# Fitting a minibinder to a Mycenaceae lectin domain

A protein surface that mixes exposed backbone, small polar side chains and scattered hydrophobic groups poses a chemical problem: a binder must cover the greasy parts while replacing the hydrogen bonds of the water it displaces. The target here, a ricin B lectin domain-containing protein from Mycenaceae, offered such a surface. All structures were computed, and every statement about binding came from a prediction of the interface, not from a measurement.

Target sequence: MTLSFISIFLASAFLNSQVNAQQPPLAGQTVQFRTGLSDGEWPTGGCLSASSNADGAAVVIEMCSAPTAANSWVVPNGNNADGPLQIFGDKCLDVTDGVDADGTKLQIWTCASGNTNQLWEPEFGSVGNIVWVGMNKCVDLTDGNTANGNQLQVWDCDTSNPNQIWGVSIVD

Starting binder, 76 residues: MKERLLSFMAWKVNGKEYLVKVYVKGNKLILKAYNEDGELVAEGSLKFKNKNFKKDTDKAFEVVQEELVEKLEKLQ

Backbone model:
Amino acid sequence: MTLSFISIFLASAFLNSQVNAQQPPLAGQTVQFRTGLSDGEWPTGGCLSASSNADGAAVVIEMCSAPTAANSWVVPNGNNADGPLQIFGDKCLDVTDGVDADGTKLQIWTCASGNTNQLWEPEFGSVGNIVWVGMNKCVDLTDGNTANGNQLQVWDCDTSNPNQIWGVSIVD
Amino acid sequence: MKERLLSFMAWKVNGKEYLVKVYVKGNKLILKAYNEDGELVAEGSLKFKNKNFKKDTDKAFEVVQEELVEKLEKLQ
């Protein structure tokens, strides 16, 4: 069927280019960030989560399960671009007091334009890291501990460090 | 030499969801696709030069990704 042949070719080429893995997160997508250290428990592994909707709330690992407001992050500028990571509509992933040191804890804080404590580059491709822009620090799972409630930190970026491996899944 | 996990992601191919894990072993990038039952259903790999780890693995990823999607489409 000649039309079927042309349609099959175009559909196949189009569908191949539409897989999420090569694009996510796209600008404005809502995602879960899943730790690589619990990759055996899909879909229930550990997710980057806010402990509550308040300034200074700890960012912790929590079981992913279904998406919730506490584990769903908006990525306004998308993958490989500098920007905030937004949660609860008005909060952003934040490096506590902006301290550029290994082990500085992560929190959420009201989003503020120009606040370098809230400036992140999601770097998802062959490697899945979340980079604190300008500081060469990455979102890091403290002590590699996947227990619920373990607070996240920043640490010097190292592609061989399994505590800094993140996966992304699309909420919407 | 053991595989080292670099990344993972969910892919949707022809309406089916797959978990894709990205590993490195020496200078070889490996992608493994698992179905919803947790079974390994497809795999691809490519060697890279490792002059700049991130850039070289990203290039290899793009090639292997296209090959792996094609394999997953054929599982229909």

The binder met the target mainly through its first strand and a helix. Each mutant was made from the best binder so far, called the parent sequence, and compared with it.

## 1. Phenylalanine 8 to serine, alanine 10 to leucine

The sequence containing these mutations was predicted to bind the target more loosely. The binder's Phe8 had lain against the target's Arg34, Thr35, Gly36, Trp42, Trp166 and Gly167, whereas serine only grazed Gly167 and Val168. Leu10 merely brushed the target's Trp42, which alanine had packed against. Losing the broad aromatic contact probably mattered, although the mutations were not separated. Neither was kept.

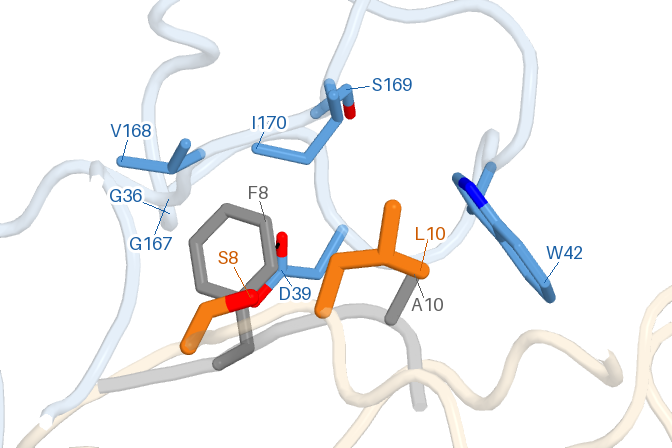
Phe8 to serine and Ala10 to leucine near the target's Gly36, Trp42 and Gly167, with old side chains gray, new ones orange and target residues blue. Each close-up shows one of several predicted models, with close polar atoms joined by dashes; the description keeps to bonds found in a majority of the models.

## 2. Leucine 6 to glutamine, alanine 10 to phenylalanine

These mutations likely made a tighter binder. Phe10 reached beyond the target's Trp42 to Arg34, Val168 and Ser169, and formed a backbone hydrogen bond with Val168. Gln6 gave up leucine's packing on the target's Ser126 and Val127 but kept the backbone bond to Gly128. A flat ring suits arginine and tryptophan neighbours, though either mutation could have contributed. Both entered the parent sequence.

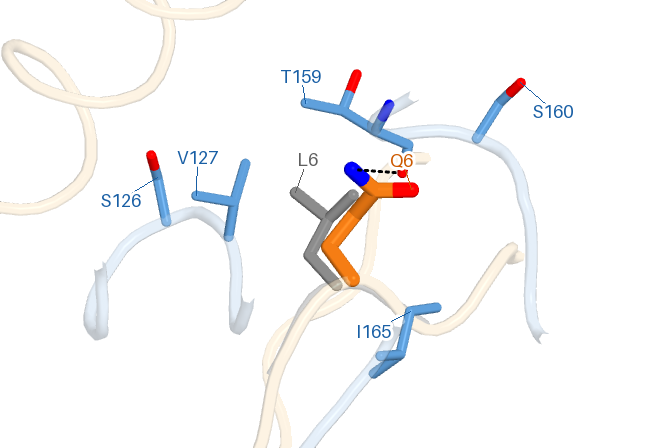
Leu6 to glutamine beside the target's Ser126, Val127, Thr159 and Ser160.

## 3. Valine 13 to isoleucine, threonine 57 to serine

With both mutations in the sequence, predicted affinity was higher. Binder position 13 had no steady target contact before or after, and Ser57 kept threonine's hydrogen bond to the target's Ser126. The binder's Asp58 gained a bond to the Ser126 backbone, so the smaller neighbour may have let the helix settle. Both were carried forward.

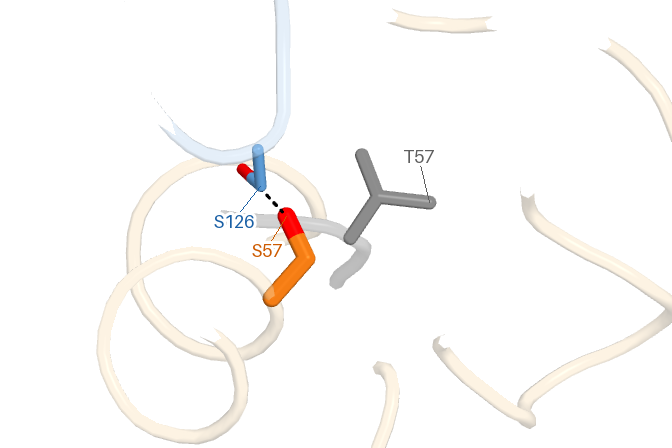
Thr57 to serine beside the target's Ser126.

## 4. Lysine 54 to asparagine, aspartate 58 to lysine

The computed binding call for this pair was a loss. The binder's Lys54 had rested against the target's Glu123, a contact the shorter asparagine lacked. Asp58 had made several hydrogen bonds with the target's Ser126, but lysine retained only the one from its own backbone, and the binder shifted. Unlike aspartate, a lysine side chain cannot accept hydrogen bonds, which may explain part of the loss. The parent sequence stayed.

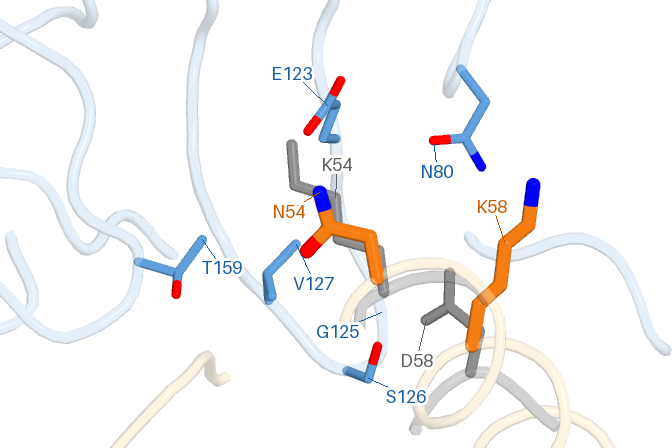
Lys54 to asparagine and Asp58 to lysine near the target's Glu123 and Ser126.

## 5. Glutamate 62 to asparagine, glutamate 66 to lysine

This mutant was modelled as binding with essentially unchanged tightness. Binder position 62 made no lasting contact either way, while position 66 traded packing on the target's Asn16 for a glancing touch of Asn20. Charge seemed to matter little at this periphery, and the mutations were not adopted.

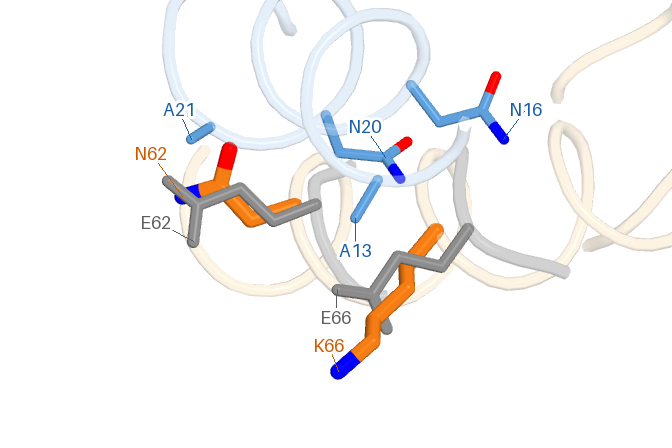
Glu62 to asparagine and Glu66 to lysine with the target's Asn16 and Asn20.

## 6. Arginine 4 to glutamate, glutamine 6 to asparagine

Together, these likely made a far looser binder. Arg4 had contacted the target's Ser160, and Gln6 had paired with the Gly128 backbone. The mutant sat differently, with both new residues skimming the target's N-terminal segment. Either charge reversal or side-chain shortening could have unseated the strand. Both were discarded.

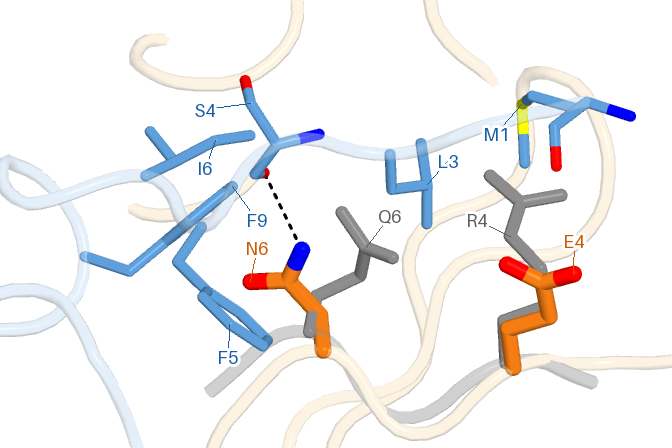
Arg4 to glutamate and Gln6 to asparagine near the target's Met1, Leu3 and Phe5, with the old binder laid onto the new pose.

## 7. Serine 7 to tyrosine

Once Tyr7 was in the binder, predicted affinity was much lower. Serine had hydrogen-bonded to the backbone of the target's Gly125 and Val127. Tyrosine lost those bonds and leaned on the target's Phe5, Val127 and Ser160 as the binder shifted. The ring was probably too large to place its hydroxyl against this loop, and serine remained.

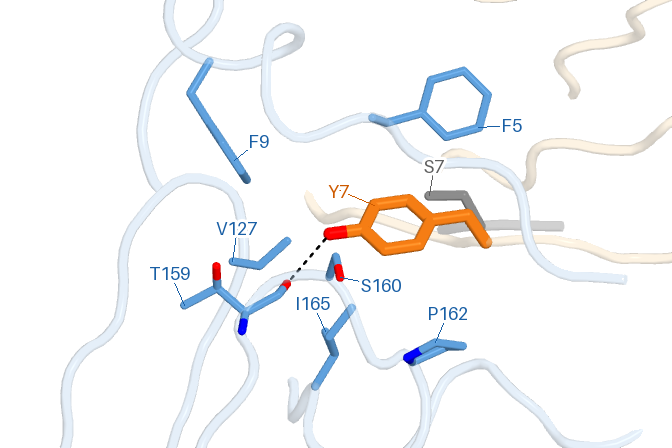
Ser7 to tyrosine near the target's Phe5, Val127 and Ser160, with the old binder laid onto the new pose.

## 8. Glutamine 6 to leucine, phenylalanine 61 to tyrosine

For this mutant, the prediction was a loss of binding. Leu6 regained its packing on the target's Ser126 and Val127, and Tyr61 covered Gly125 and Ser126 as phenylalanine had. However, the binder's Ser7 exchanged its bond to the Val127 backbone for one to Ser126, and Phe8 left the target's Ile165. These rearrangements did not single out either mutation, and neither was retained.

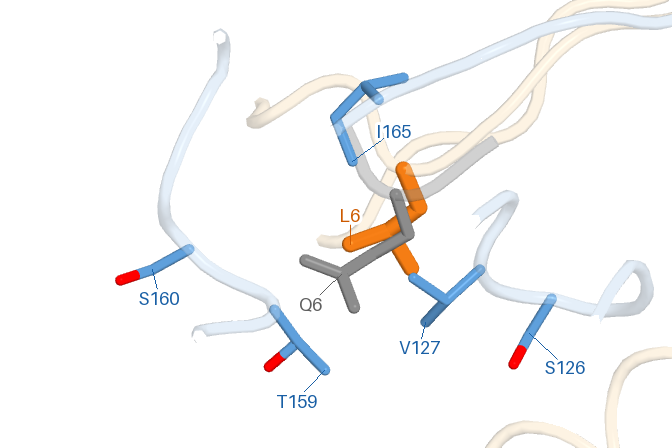
Gln6 to leucine beside the target's Ser126, Val127 and Thr159.

## 9. Leucine 5 to aspartate, serine 57 to glutamine

The sequence carrying this pair was expected to bind far more loosely. Leu5 had lightly touched the target's Gly36, Asp39 and Ile165, while aspartate brushed Thr159, Ser160 and Ile165. Gln57 lost the hydrogen bond to the target's Ser126, the binder's Asp58 lost its bond to that residue's backbone, and the pose moved. A charge beside isoleucine and a longer side chain at the loop were both plausible costs. The parent sequence stood.

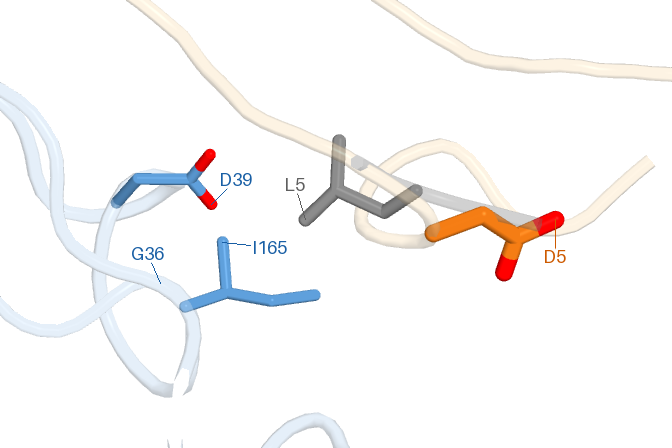
Leu5 to aspartate near the target's Gly36, Asp39 and Ile165.

## 10. Serine 7 to lysine, serine 57 to leucine

Relative to the parent sequence, this was likely a looser binder. Lys7 still bonded to the backbone of the target's Gly125, but no longer to that of Val127. Leu57, with no hydroxyl to offer the target's Ser126, made no steady contact, and the binder adopted a different pose. The result again suggested that this loop suited small polar partners. Both serines stayed.

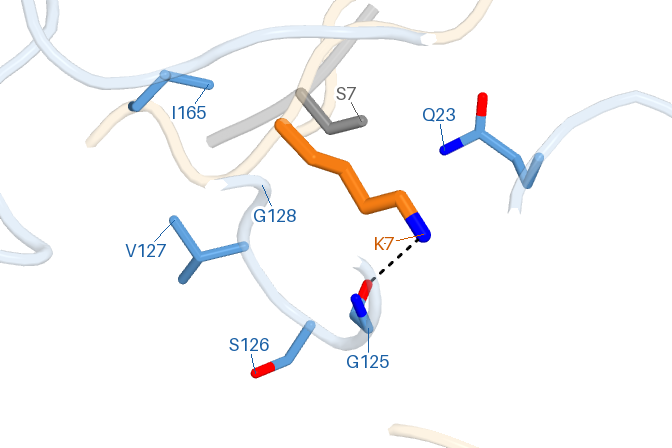
Ser7 to lysine beside the target's Gly125, Ser126 and Val127.

## 11. Arginine 4 to lysine

With Lys4 in place, computed affinity rose. Lysine packed against the target's Ser160 just as arginine had, but the binder shifted. Its Gln6 gained hydrogen bonds to the target's Thr159 and Ser160, and its Lys54 gained one to Asn80. The slimmer cation probably helped indirectly, by allowing that repositioning. It joined the parent sequence.

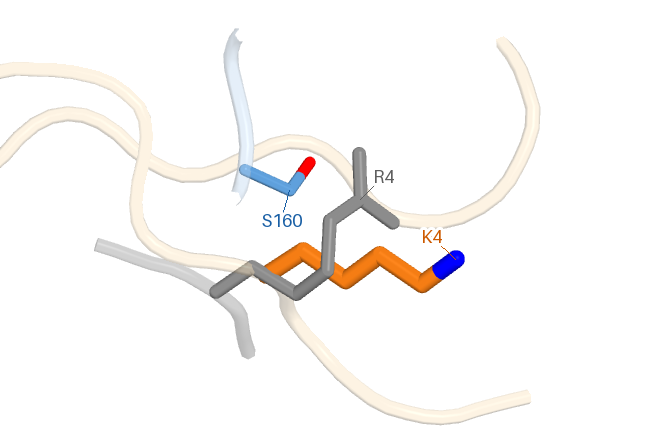
Arg4 to lysine beside the target's Ser160.

## 12. Methionine 9 to glutamine

The modelled binding call here was a large loss. Met9 had only grazed the target's Gln23 and Gly125, whereas glutamine packed against Gln22. Despite new contacts elsewhere, the binder's Gln6 lost its bond to the target's Ser160, and Asp58 lost one to Ser126. Methionine's own slight contacts did not explain so large an effect. It was retained.

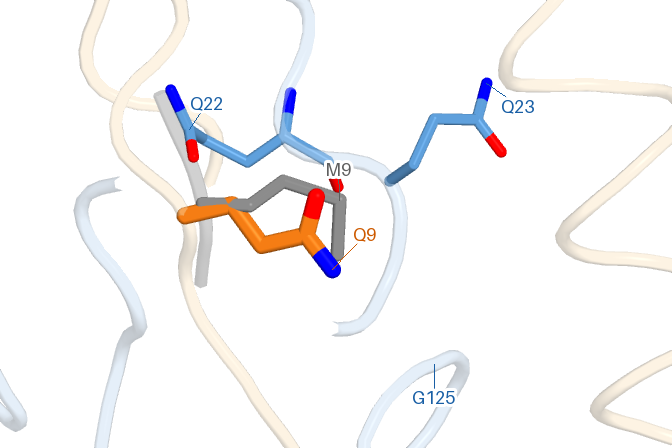
Met9 to glutamine near the target's Gln22, Gln23 and Gly125.

## 13. Phenylalanine 61 to serine

The sequence containing Ser61 was predicted to bind much more loosely. Phenylalanine had covered the target's Gly125 and Ser126, but serine held no stable contact. The binder moved, and its Gln6 lost the bonds to the target's Gly128, Thr159 and Ser160. Glycine leaves backbone exposed for a ring to lie on, and this contact apparently steadied the wider interface. Phe61 stayed.

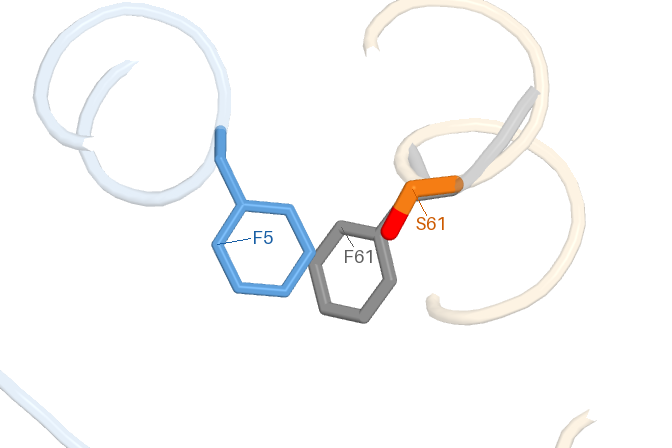
Phe61 to serine with the target's Phe5, the old binder laid onto the new pose.

## 14. Lysine 12 to arginine, valine 22 to leucine

These conservative mutations likely loosened binding. Lys12 had packed on the target's Asn20 and paired with its backbone, while Arg12 made no persistent contact. Leu22 still touched the target's Ser126, as valine had, but the binder shifted and its Leu29 and Phe61 left that residue. Extra bulk at either position may have disturbed the fit. Neither was carried forward.

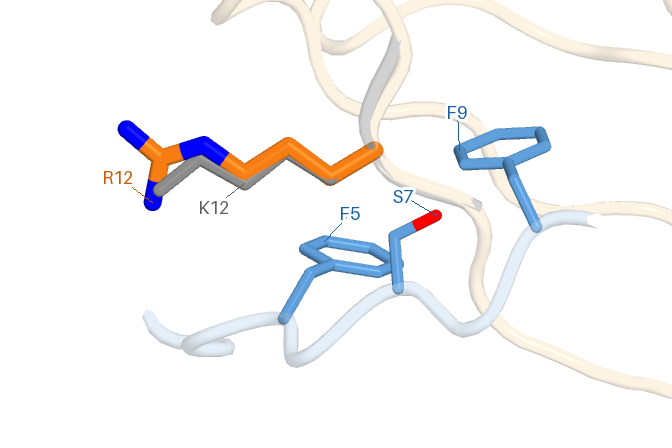
Lys12 to arginine near the target's Phe5, Ser7 and Phe9, with the old binder laid onto the new pose.

## 15. Methionine 9 to threonine

Once threonine replaced Met9, expected affinity was far lower. Like methionine, it made only faint contacts, here with the target's Gln23, Pro24 and Val168. The binder shifted, separating its Lys4, Leu5 and Gln6 from the target's Ser160, Ile165 and Thr159, respectively. Since glutamine had also fared badly, methionine's nonpolar side chain may have helped position the strand. The mutation was dropped.

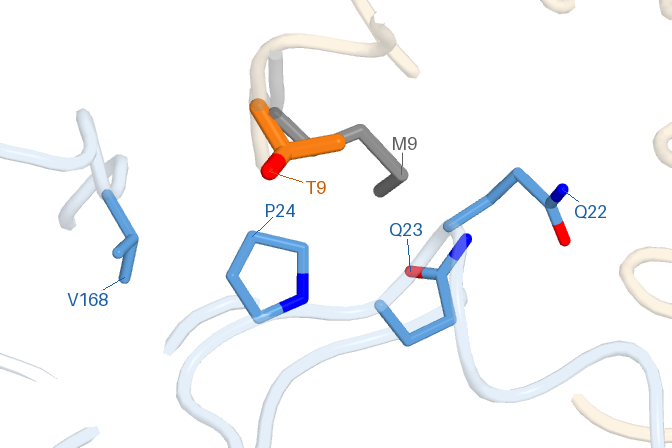
Met9 to threonine near the target's Gln23, Pro24 and Val168, with the old binder laid onto the new pose.

## The best design and what the target favored

Mutant 11 was best overall, with a confidently modelled interface and far better predicted binding than the start. It carried Lys4, Gln6, Phe10, Ile13 and Ser57.

Final binder: MKEKLQSFMFWKINGKEYLVKVYVKGNKLILKAYNEDGELVAEGSLKFKNKNFKKDSDKAFEVVQEELVEKLEKLQ

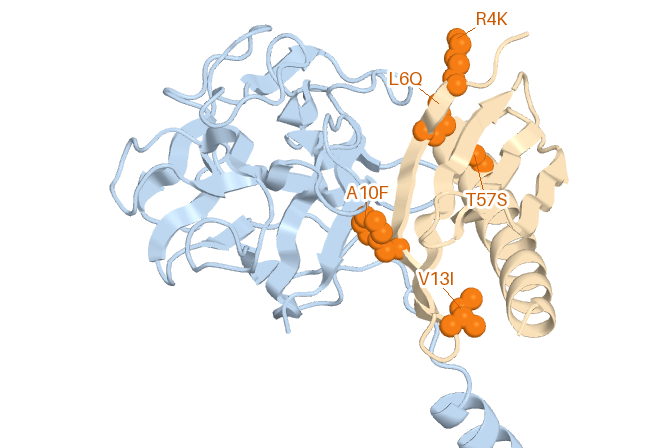
The whole final complex, with the target pale blue, the binder pale orange and side chains that differ from the start as orange spheres.

The predictions favored a binder strand paired with the target's Gly128 and Asn20 backbones, carrying aromatic rings at positions 8 and 10 over the target's Arg34, Trp42 and Trp166 region. At the target's Gly125 to Val127 loop, they favored small hydroxyls at binder positions 7 and 57, aspartate at 58 and phenylalanine at 61. Lysine at 4 and glutamine at 6 suited the target's Thr159 and Ser160, although the preferences at 6, 8, 10, 57 and 58 rested on paired mutations.

The predictions argued against bulky replacements for the two serines, loss of the rings, acidic residues at binder positions 4 and 5 (also tested only in pairs), and polar replacements for Met9, which mattered far more than its light contacts suggested.